Editing a nanobody against a DUF5655 protein

The target was a bacterial DUF5655 domain-containing protein, possibly just one domain of it.

Target sequence: MDQNTLFFFNQKPEAIPLYEAFERRLLAELEGVIIQPQKSQITLKNRRVFGAVSFLAARKAKDRPDPYITITLGLNRREGSPRIDQASEPYPGRWTHHLVIGSVEEIDGELMAWVREAFEFAAAKR

Starting nanobody: DVQLQASGGGSVQAGGSLRLSCVASQNIELIPLMGWYRQVPGSQRERVALILKDRLIYAGSVEGRFTISRDNAKNSIYLQMNNLKPEDSAVYYCRAITYHSYWGQGTQVTVSS

Structure prediction before any mutation:
């Protein structure tokens, strides 16, 4: 995890172990991921943005674990799983999904399959 | 589950020192993040000091006066509090973050002017 990513977590260092678990799987399972820390999110890219990690309050405060991260994924379809906390279609055929993750167990094969789908969707964009 | 037992609180005059201890039920070498928080009645718990692997993180209000440390052989972390001020009075809690977040019971620190 690089210094700019650590700086993103400056206000919420408690989330660092959770993010590190996600980053480890991300880099182990996908080739050519570019991780770009920004002011309000960590942007995940290949040729194009496929997702992000942030503290977006995608779930009501009473239902958000402490600590948490929010994973955002762009898909060409709406995923109907109850694990999706928010979804929207900002452009036709592009669905943004937000998932609040509060434990390492939630970084599982299902999540990583969605991450790969988002990665592949972004790589195929013209 | 990680069980945490905090101790070492008490009453002291301003300028004095106290050392808090927190014993963990699991091997703290395997715990990615541990630290100390404090709370005054009516407020949220605030971060005081953390150990994250090889990094130490302090709240600005305590930097230079408080030192967090760990002793793997005793399965413990400590908070050495020097030059104590009345505004340091609070219940102090230790915390461990593994797959989940775990809290110890609080230990009261009271600093009189």
């Amino acid at each position: 995890m690089d210094q700019n990513t650590l700086f993103f977590f400056n206000q919420k260092p408690e989330a660092i172990p959770l993010y590190e678990a996600f980053e480890r799987r991300l880099l182990a399972e996908l080739e050519g991921v570019i991780i770009q820390p920004q002011k309000s999110q960590i942007t995940l890219k290949n040729r194009r943005v496929f997702g992000a990690v942030s503290f977006l309050a995608a779930r009501k405060a009473k239902d958000r674990p402490d600590p948490y991260i929010t994973i955002t994924l762009g898909l060409n379809r709406r995923e109907g799983s109850p694990r999706i906390d928010q979804a929207s279609e900002p452009y036709p055929g592009r669905w943004t999904h937000h998932l609040v993750i509060g434990s390492v167990e939630e970084i599982d094969g299902e999540l990583m399959a969605w991450v790969r789908e988002a990665f592949e969707f972004a790589a195929a964009k013209r | 589950d990680v069980q945490l037992q905090a101790s070492g609180g008490g009453s002291v005059q301003a300028g004095g020192s106290l050392r808090l201890s927190c014993v963990a039920s699991q091997n703290i070498e395997l715990i990615p993040l541990m630290g100390w928080y404090r709370q005054v009645p009516g407020s949220q718990r605030e971060r005081v000091a953390l150990i994250l692997k090889d990094r130490l993180i302090y709240a600005g209000s305590v930097e230079g006066r408080f030192t967090i440390s760990r002793d793997n052989a005793k399965n413990s972390i400590y908070l050495q509090m020097n030059n104590l001020k009345p505004e340091d009075s609070a219940v102090y809690y230790c915390r461990a973050i593994t797959y989940h977040s775990y809290w110890g019971q609080g230990t009261q620190v009271t600093v009189s002017s």

The site combined a helical stretch, including target P13, E14, I16, P17 and E20, with the loop at D66 and P67 and the region around V104. Numbering runs sequentially along each chain, without an antibody scheme. All structures, and all judgments of whether binding rose, fell or held, were computed rather than measured.

1. The first trial combined L to F at position 52 and K to N at position 53 in CDR2 with R to K at position 95 in CDR3. Binder L52 had packed on target I16, while K53 and R95 had formed salt bridges with target E20 and D66. Together, the edits appeared to strongly disfavor predicted binding, and the start remained the working design. No reliable pose emerged. Disrupted charge pairing was a possible cause, but no edit could be singled out.

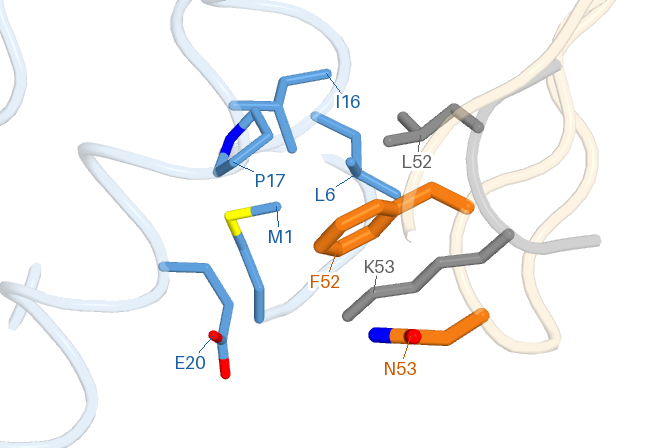
L to F at position 52 and K to N at position 53 near target I16 and E20, with old side chains gray, new ones orange and target residues blue. The close-ups each come from a single predicted structure, whose polar contacts are dashed; the description keeps to bonds found in a majority of the models.

2. In CDR1 came P to R at position 32 and L to I at position 33. Both old residues had packed on target P17, and L33 also on E14. Predicted binding came out about equal to the working design's, so neither edit was kept. Both new residues touched P17, and the pose shifted. Binder R32 paired with target E20 while binder K53 lost that salt bridge, suggesting an even trade.

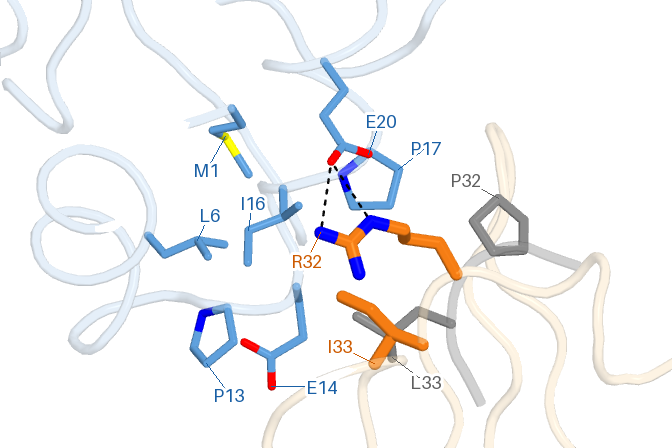
P to R at position 32 and L to I at position 33 near target E14, P17 and E20.

3. This trial made I to L at position 57, Y to L at position 99 and S to G at position 101. The old residues had, respectively, packed on target P13, packed on V104, and grazed D66 and P67. The set was predicted to make the nanobody bind far worse and was dropped. Without a dependable pose, the contacts offered no explanation.

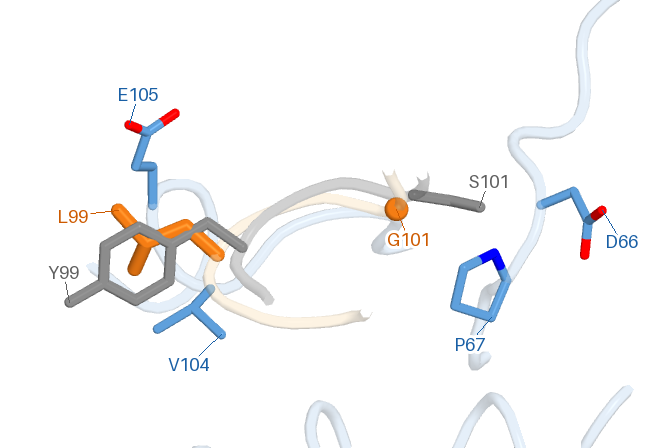
Y to L at position 99 and S to G at position 101 near target D66, P67 and V104.

4. Next were L to Y at position 33 and R to T at position 55. Binder L33 had lain against target E14 and P17, and R55 against target L6. The pair was likely a large setback for predicted binding and was discarded. The complex could not be modelled convincingly, leaving open whether the bulky tyrosine or the short threonine was responsible.

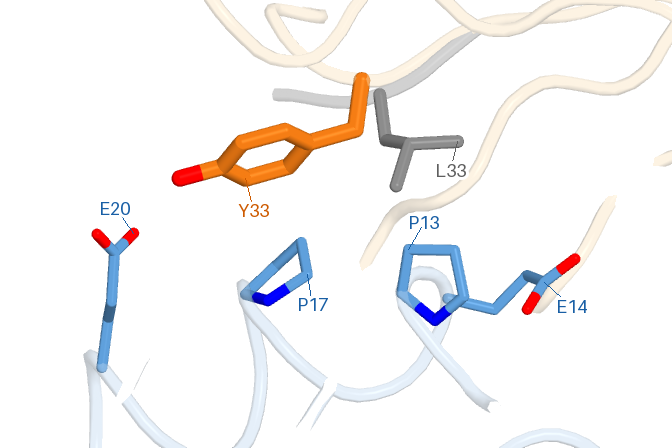
L to Y at position 33, overlaid on the earlier pose near target E14 and P17.

5. The edit Y to F at position 99 removed the hydroxyl from a ring that had packed on target V104. On its own, it appeared binding-neutral in the prediction and was not kept. The phenylalanine still met V104, so the hydroxyl probably contributed little. Elsewhere, binder R47 lost its hydrogen bond to the backbone of target Q11.

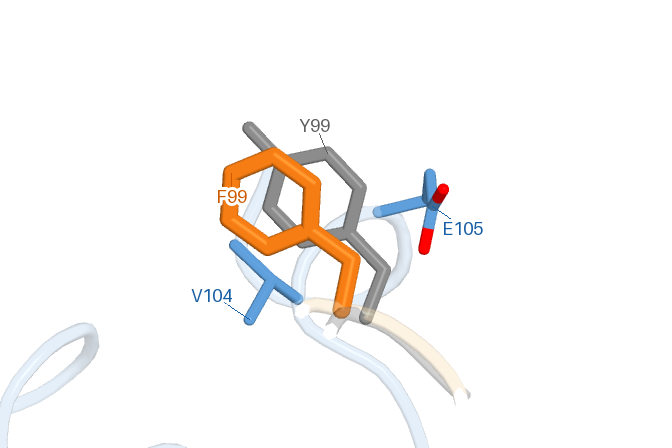
Y to F at position 99 beside target V104 and E105.

6. Here L to P at position 50 accompanied S to R at position 101. Binder L50 had rested on target P13, and S101 had only brushed target D66 and P67. Modelled binding came out far weaker than the working design's, and both were rejected. No trustworthy pose was found. Proline might have distorted the backbone, or arginine crowded the target loop.

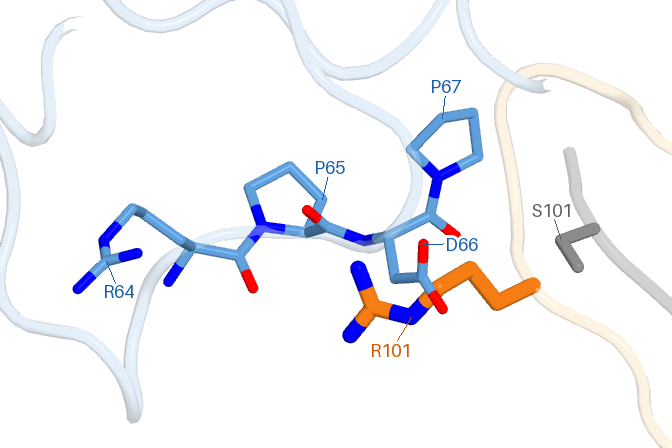
S to R at position 101, overlaid on the earlier pose near target D66 and P67.

7. The edits were R to F at position 55, I to Q at position 57 and I to L at position 97. The old residues had packed on target L6, on P13, and on E14 and P67, respectively. The nanobody was predicted to bind much worse, so the set was dropped. Binder F55 merely skimmed target P13, Q57 kept P13 and hydrogen-bonded to the backbone of target N10, and L97 retained its partners. Losing L6 or putting a polar group against P13 may have hurt, but neither was isolated.

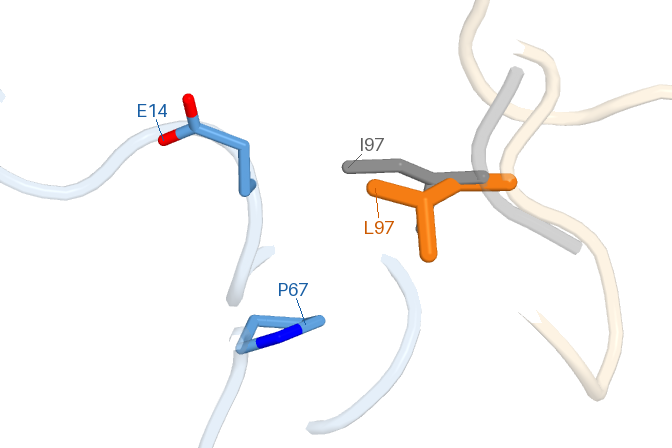
I to L at position 97 beside target E14 and P67.

8. The edit L to S at position 50 replaced a CDR2 leucine that had packed on target P13. It was likely a major setback for predicted binding and was not kept. Serine made no lasting contact, and binder L33 and I97 slipped off target P17 and P67, respectively. A proline ring offers a nonpolar surface, which serine was probably too small and polar to cover.

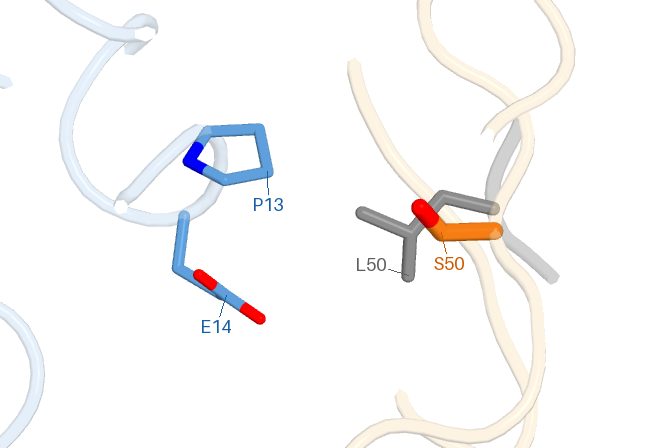
L to S at position 50 near target P13 and E14.

9. In CDR3, I to W at position 97 was paired with Y to N at position 99. Binder I97 had touched target E14 and P67, and Y99 target V104. Together they appeared to favor predicted binding, and this became the working design. Binder W97 spanned target P17, L18 and P67, while N99 packed on S103 and E105 and hydrogen-bonded to E105. Binder S101 gained a hydrogen bond to the target D66 backbone, though K53 lost target E20. Broader nonpolar packing and new hydrogen bonds plausibly outweighed the losses.

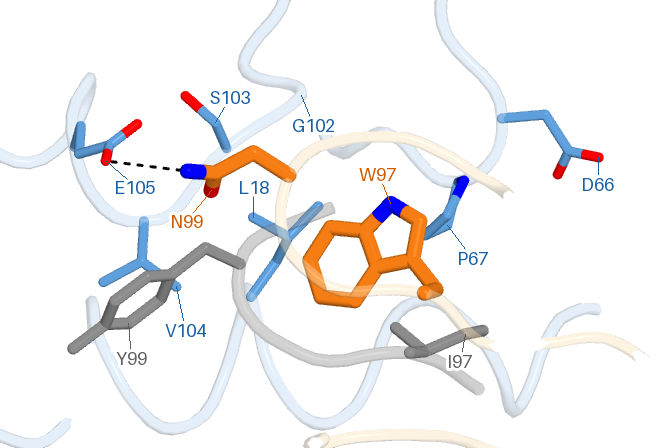
I to W at position 97 and Y to N at position 99 near target L18, P67, S103 and E105.

10. The edit I to V at position 28 shortened a CDR1 residue with no stable target contact. Computed binding came out about level with the working design's, and isoleucine stayed. Valine made no stable contact either, which probably explained the indifference.

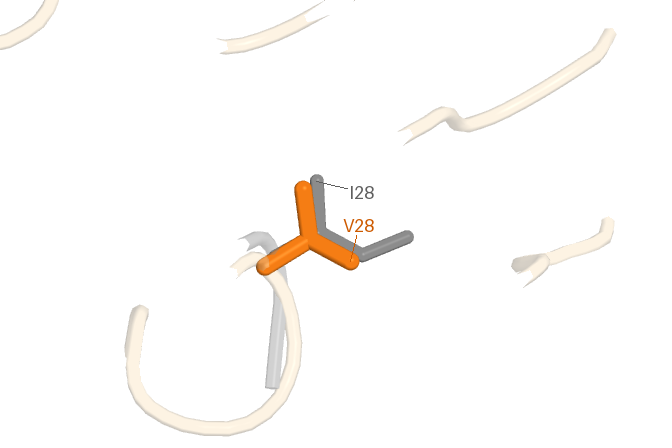
I to V at position 28, with no target residue close enough to draw.

11. The edit N to L at position 99 replaced the asparagine that had touched target S103 and hydrogen-bonded to E105. It was predicted to make the nanobody bind far worse and was rejected. Leucine packed on target V104, but binder W97 left target P17 and L18, and S101 lost its bond to target D66. Aromatics had been tolerated here beside isoleucine 97, so asparagine's value may have lain in seating the tryptophan-bearing loop.

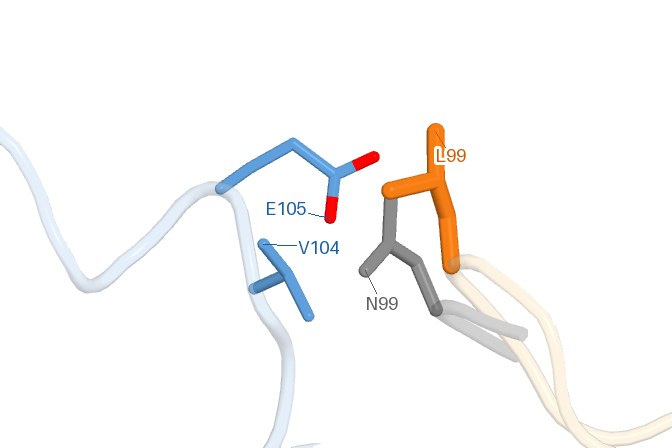
N to L at position 99 near target V104 and E105, with the old binder overlaid on the new pose.

12. The edit L to E at position 52 replaced a leucine lying across target I16 and P17. It was likely a severe setback for predicted binding and was discarded. No credible pose remained. A carboxylate presumably suited this nonpolar patch poorly, especially with acidic target E20 nearby.

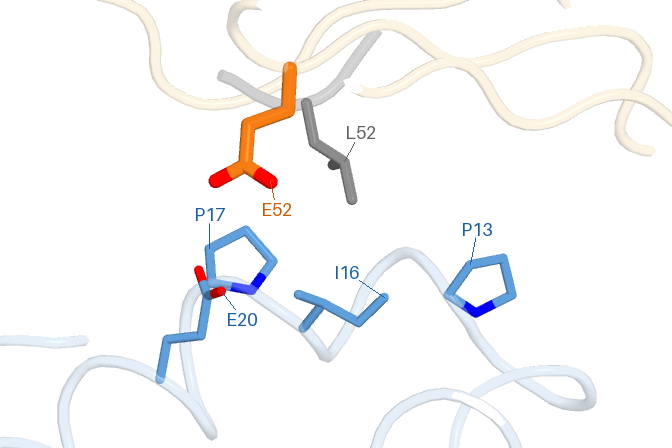
L to E at position 52, overlaid on the earlier pose near target I16, P17 and E20.

13. This trial combined L to S at position 30, L to F at position 33 and K to G at position 53. Only binder L33 had held a steady contact, with target E14. The set appeared to favor predicted binding and became the working design. Binder F33 kept E14 and reached target P67, S30 and G53 made no steady contact, and R55 lost target L6. Ring packing on proline was a plausible gain, though the other edits could have helped by altering loop shape.

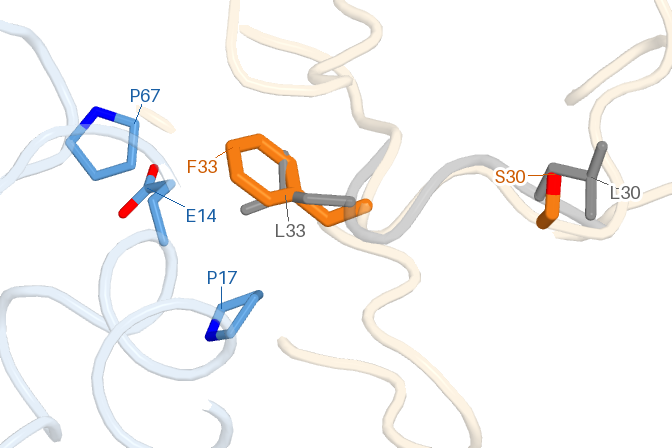
L to F at position 33 and L to S at position 30, with target E14, P17 and P67.

14. The edit R to V at position 95 replaced the arginine that had formed a salt bridge with target D66 and hydrogen-bonded to its backbone. Predicted binding came out far weaker than the working design's, so arginine stayed. The variant had no dependable pose. Short, uncharged valine could supply neither interaction, suggesting that this pairing anchored CDR3.

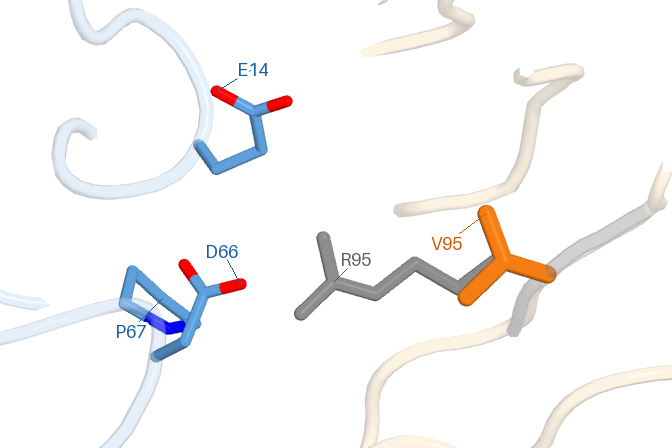
R to V at position 95, overlaid on the earlier pose near target D66 and P67.

15. Next came R to L at position 95 with W to Y at position 97. Binder R95 had gripped target D66, and W97 had covered target P17, L18 and P67. The pair was predicted to make the nanobody bind much worse and was dropped. Again no pose was convincing. Losing arginine could have sufficed, given trial 14, so tyrosine could not be judged separately.

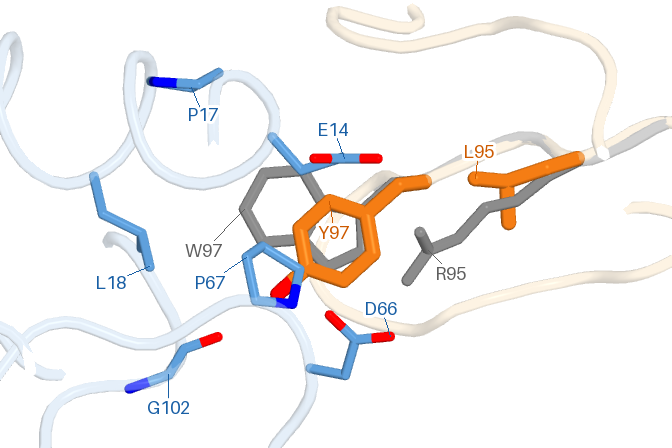
R to L at position 95 and W to Y at position 97, overlaid on the earlier pose near target L18, D66 and P67.

16. The edit P to Y at position 32 replaced a proline that had packed on target P17. It was likely an improvement in predicted binding and entered the working design. Tyrosine kept P17 and added target V104, while binder R55 regained target L6. The larger ring probably helped by bridging nonpolar spots on separate helices.

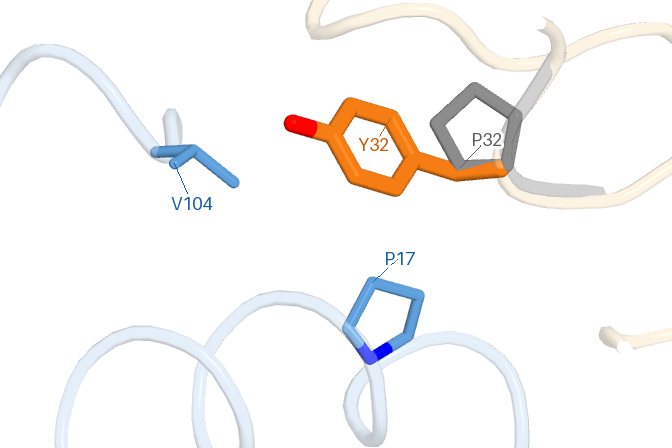
P to Y at position 32 beside target P17 and V104.

17. The edits were Y to P at position 32, W to I at position 97 and N to L at position 99. Binder Y32 had touched target P17 and V104, and W97 target P17, L18 and P67. Binder N99 had by then packed on target S103 and V104, hydrogen-bonding to the V104 backbone. Together the edits appeared to strongly disfavor predicted binding and were rejected. In a different pose, binder P32 met target L6 and I16, I97 met P13 and P17, and L99 hardly reached P17. Giving up the P67 and V104 contacts probably let the nanobody reorient.

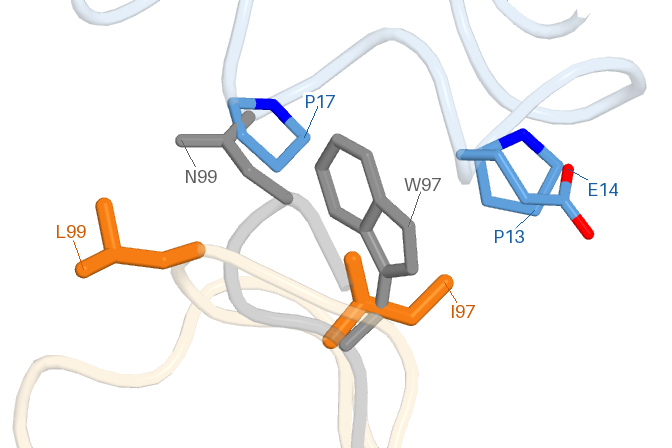
W to I at position 97 and N to L at position 99 near target P13, E14 and P17, with the old binder overlaid on the new pose.

18. The edit W to I at position 97 alone replaced the ring spanning target P17, L18 and P67. Modelled binding came out far weaker than the working design's, and tryptophan stayed. The pose changed, with isoleucine on target P13 and P17. Isoleucine had reached P67 in the starting design, so the remodelled loops had apparently come to depend on the larger side chain.

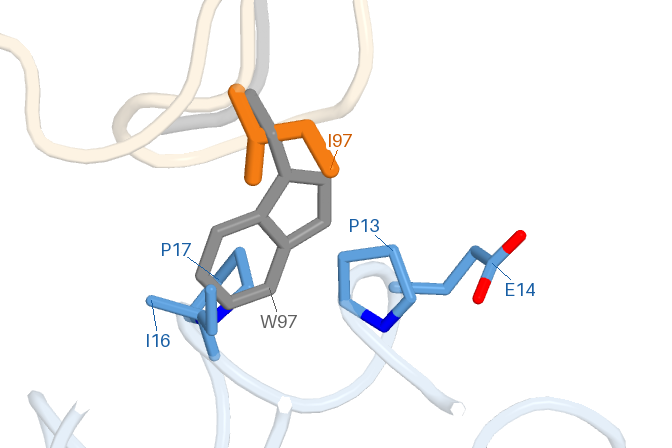
W to I at position 97 near target P13 and P17, with the old binder overlaid on the new pose.

The best design came from trial 16 and carried the edits of trials 9, 13 and 16. It had a confidently modelled interface and was predicted to bind far better than the start.

Final nanobody: DVQLQASGGGSVQAGGSLRLSCVASQNIESIYFMGWYRQVPGSQRERVALILGDRLIYAGSVEGRFTISRDNAKNSIYLQMNNLKPEDSAVYYCRAWTNHSYWGQGTQVTVSS

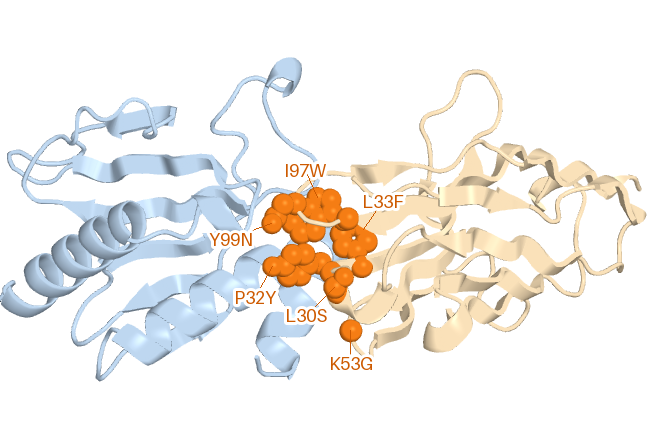
The final complex, with the target pale blue, the binder pale orange and side chains that differ from the start as orange spheres.

For this target, the predictions favored broad nonpolar packing held by a few polar anchors. Binder W97 covered target P17, L18 and P67, and Y32 bridged target P17 and V104. Binder F33 met target E14 and P67, though its benefit was never isolated. In CDR2, binder L50 and I57 lay on target P13, and L52 on target I16 and P17.

Among polar contacts, the predictions favored binder R95 against target D66 and, alongside the tryptophan, N99 near target S103 and V104. Framework Y37 and R47 engaged target E14 but were never edited. Binder R55 ended up touching target L6 and pairing with E20, but was never changed alone.

The predictions argued against a small polar residue at binder position 50, an acid at 52, losing the arginine at 95 and, in the remodelled CDR3, isoleucine at 97 or leucine at 99.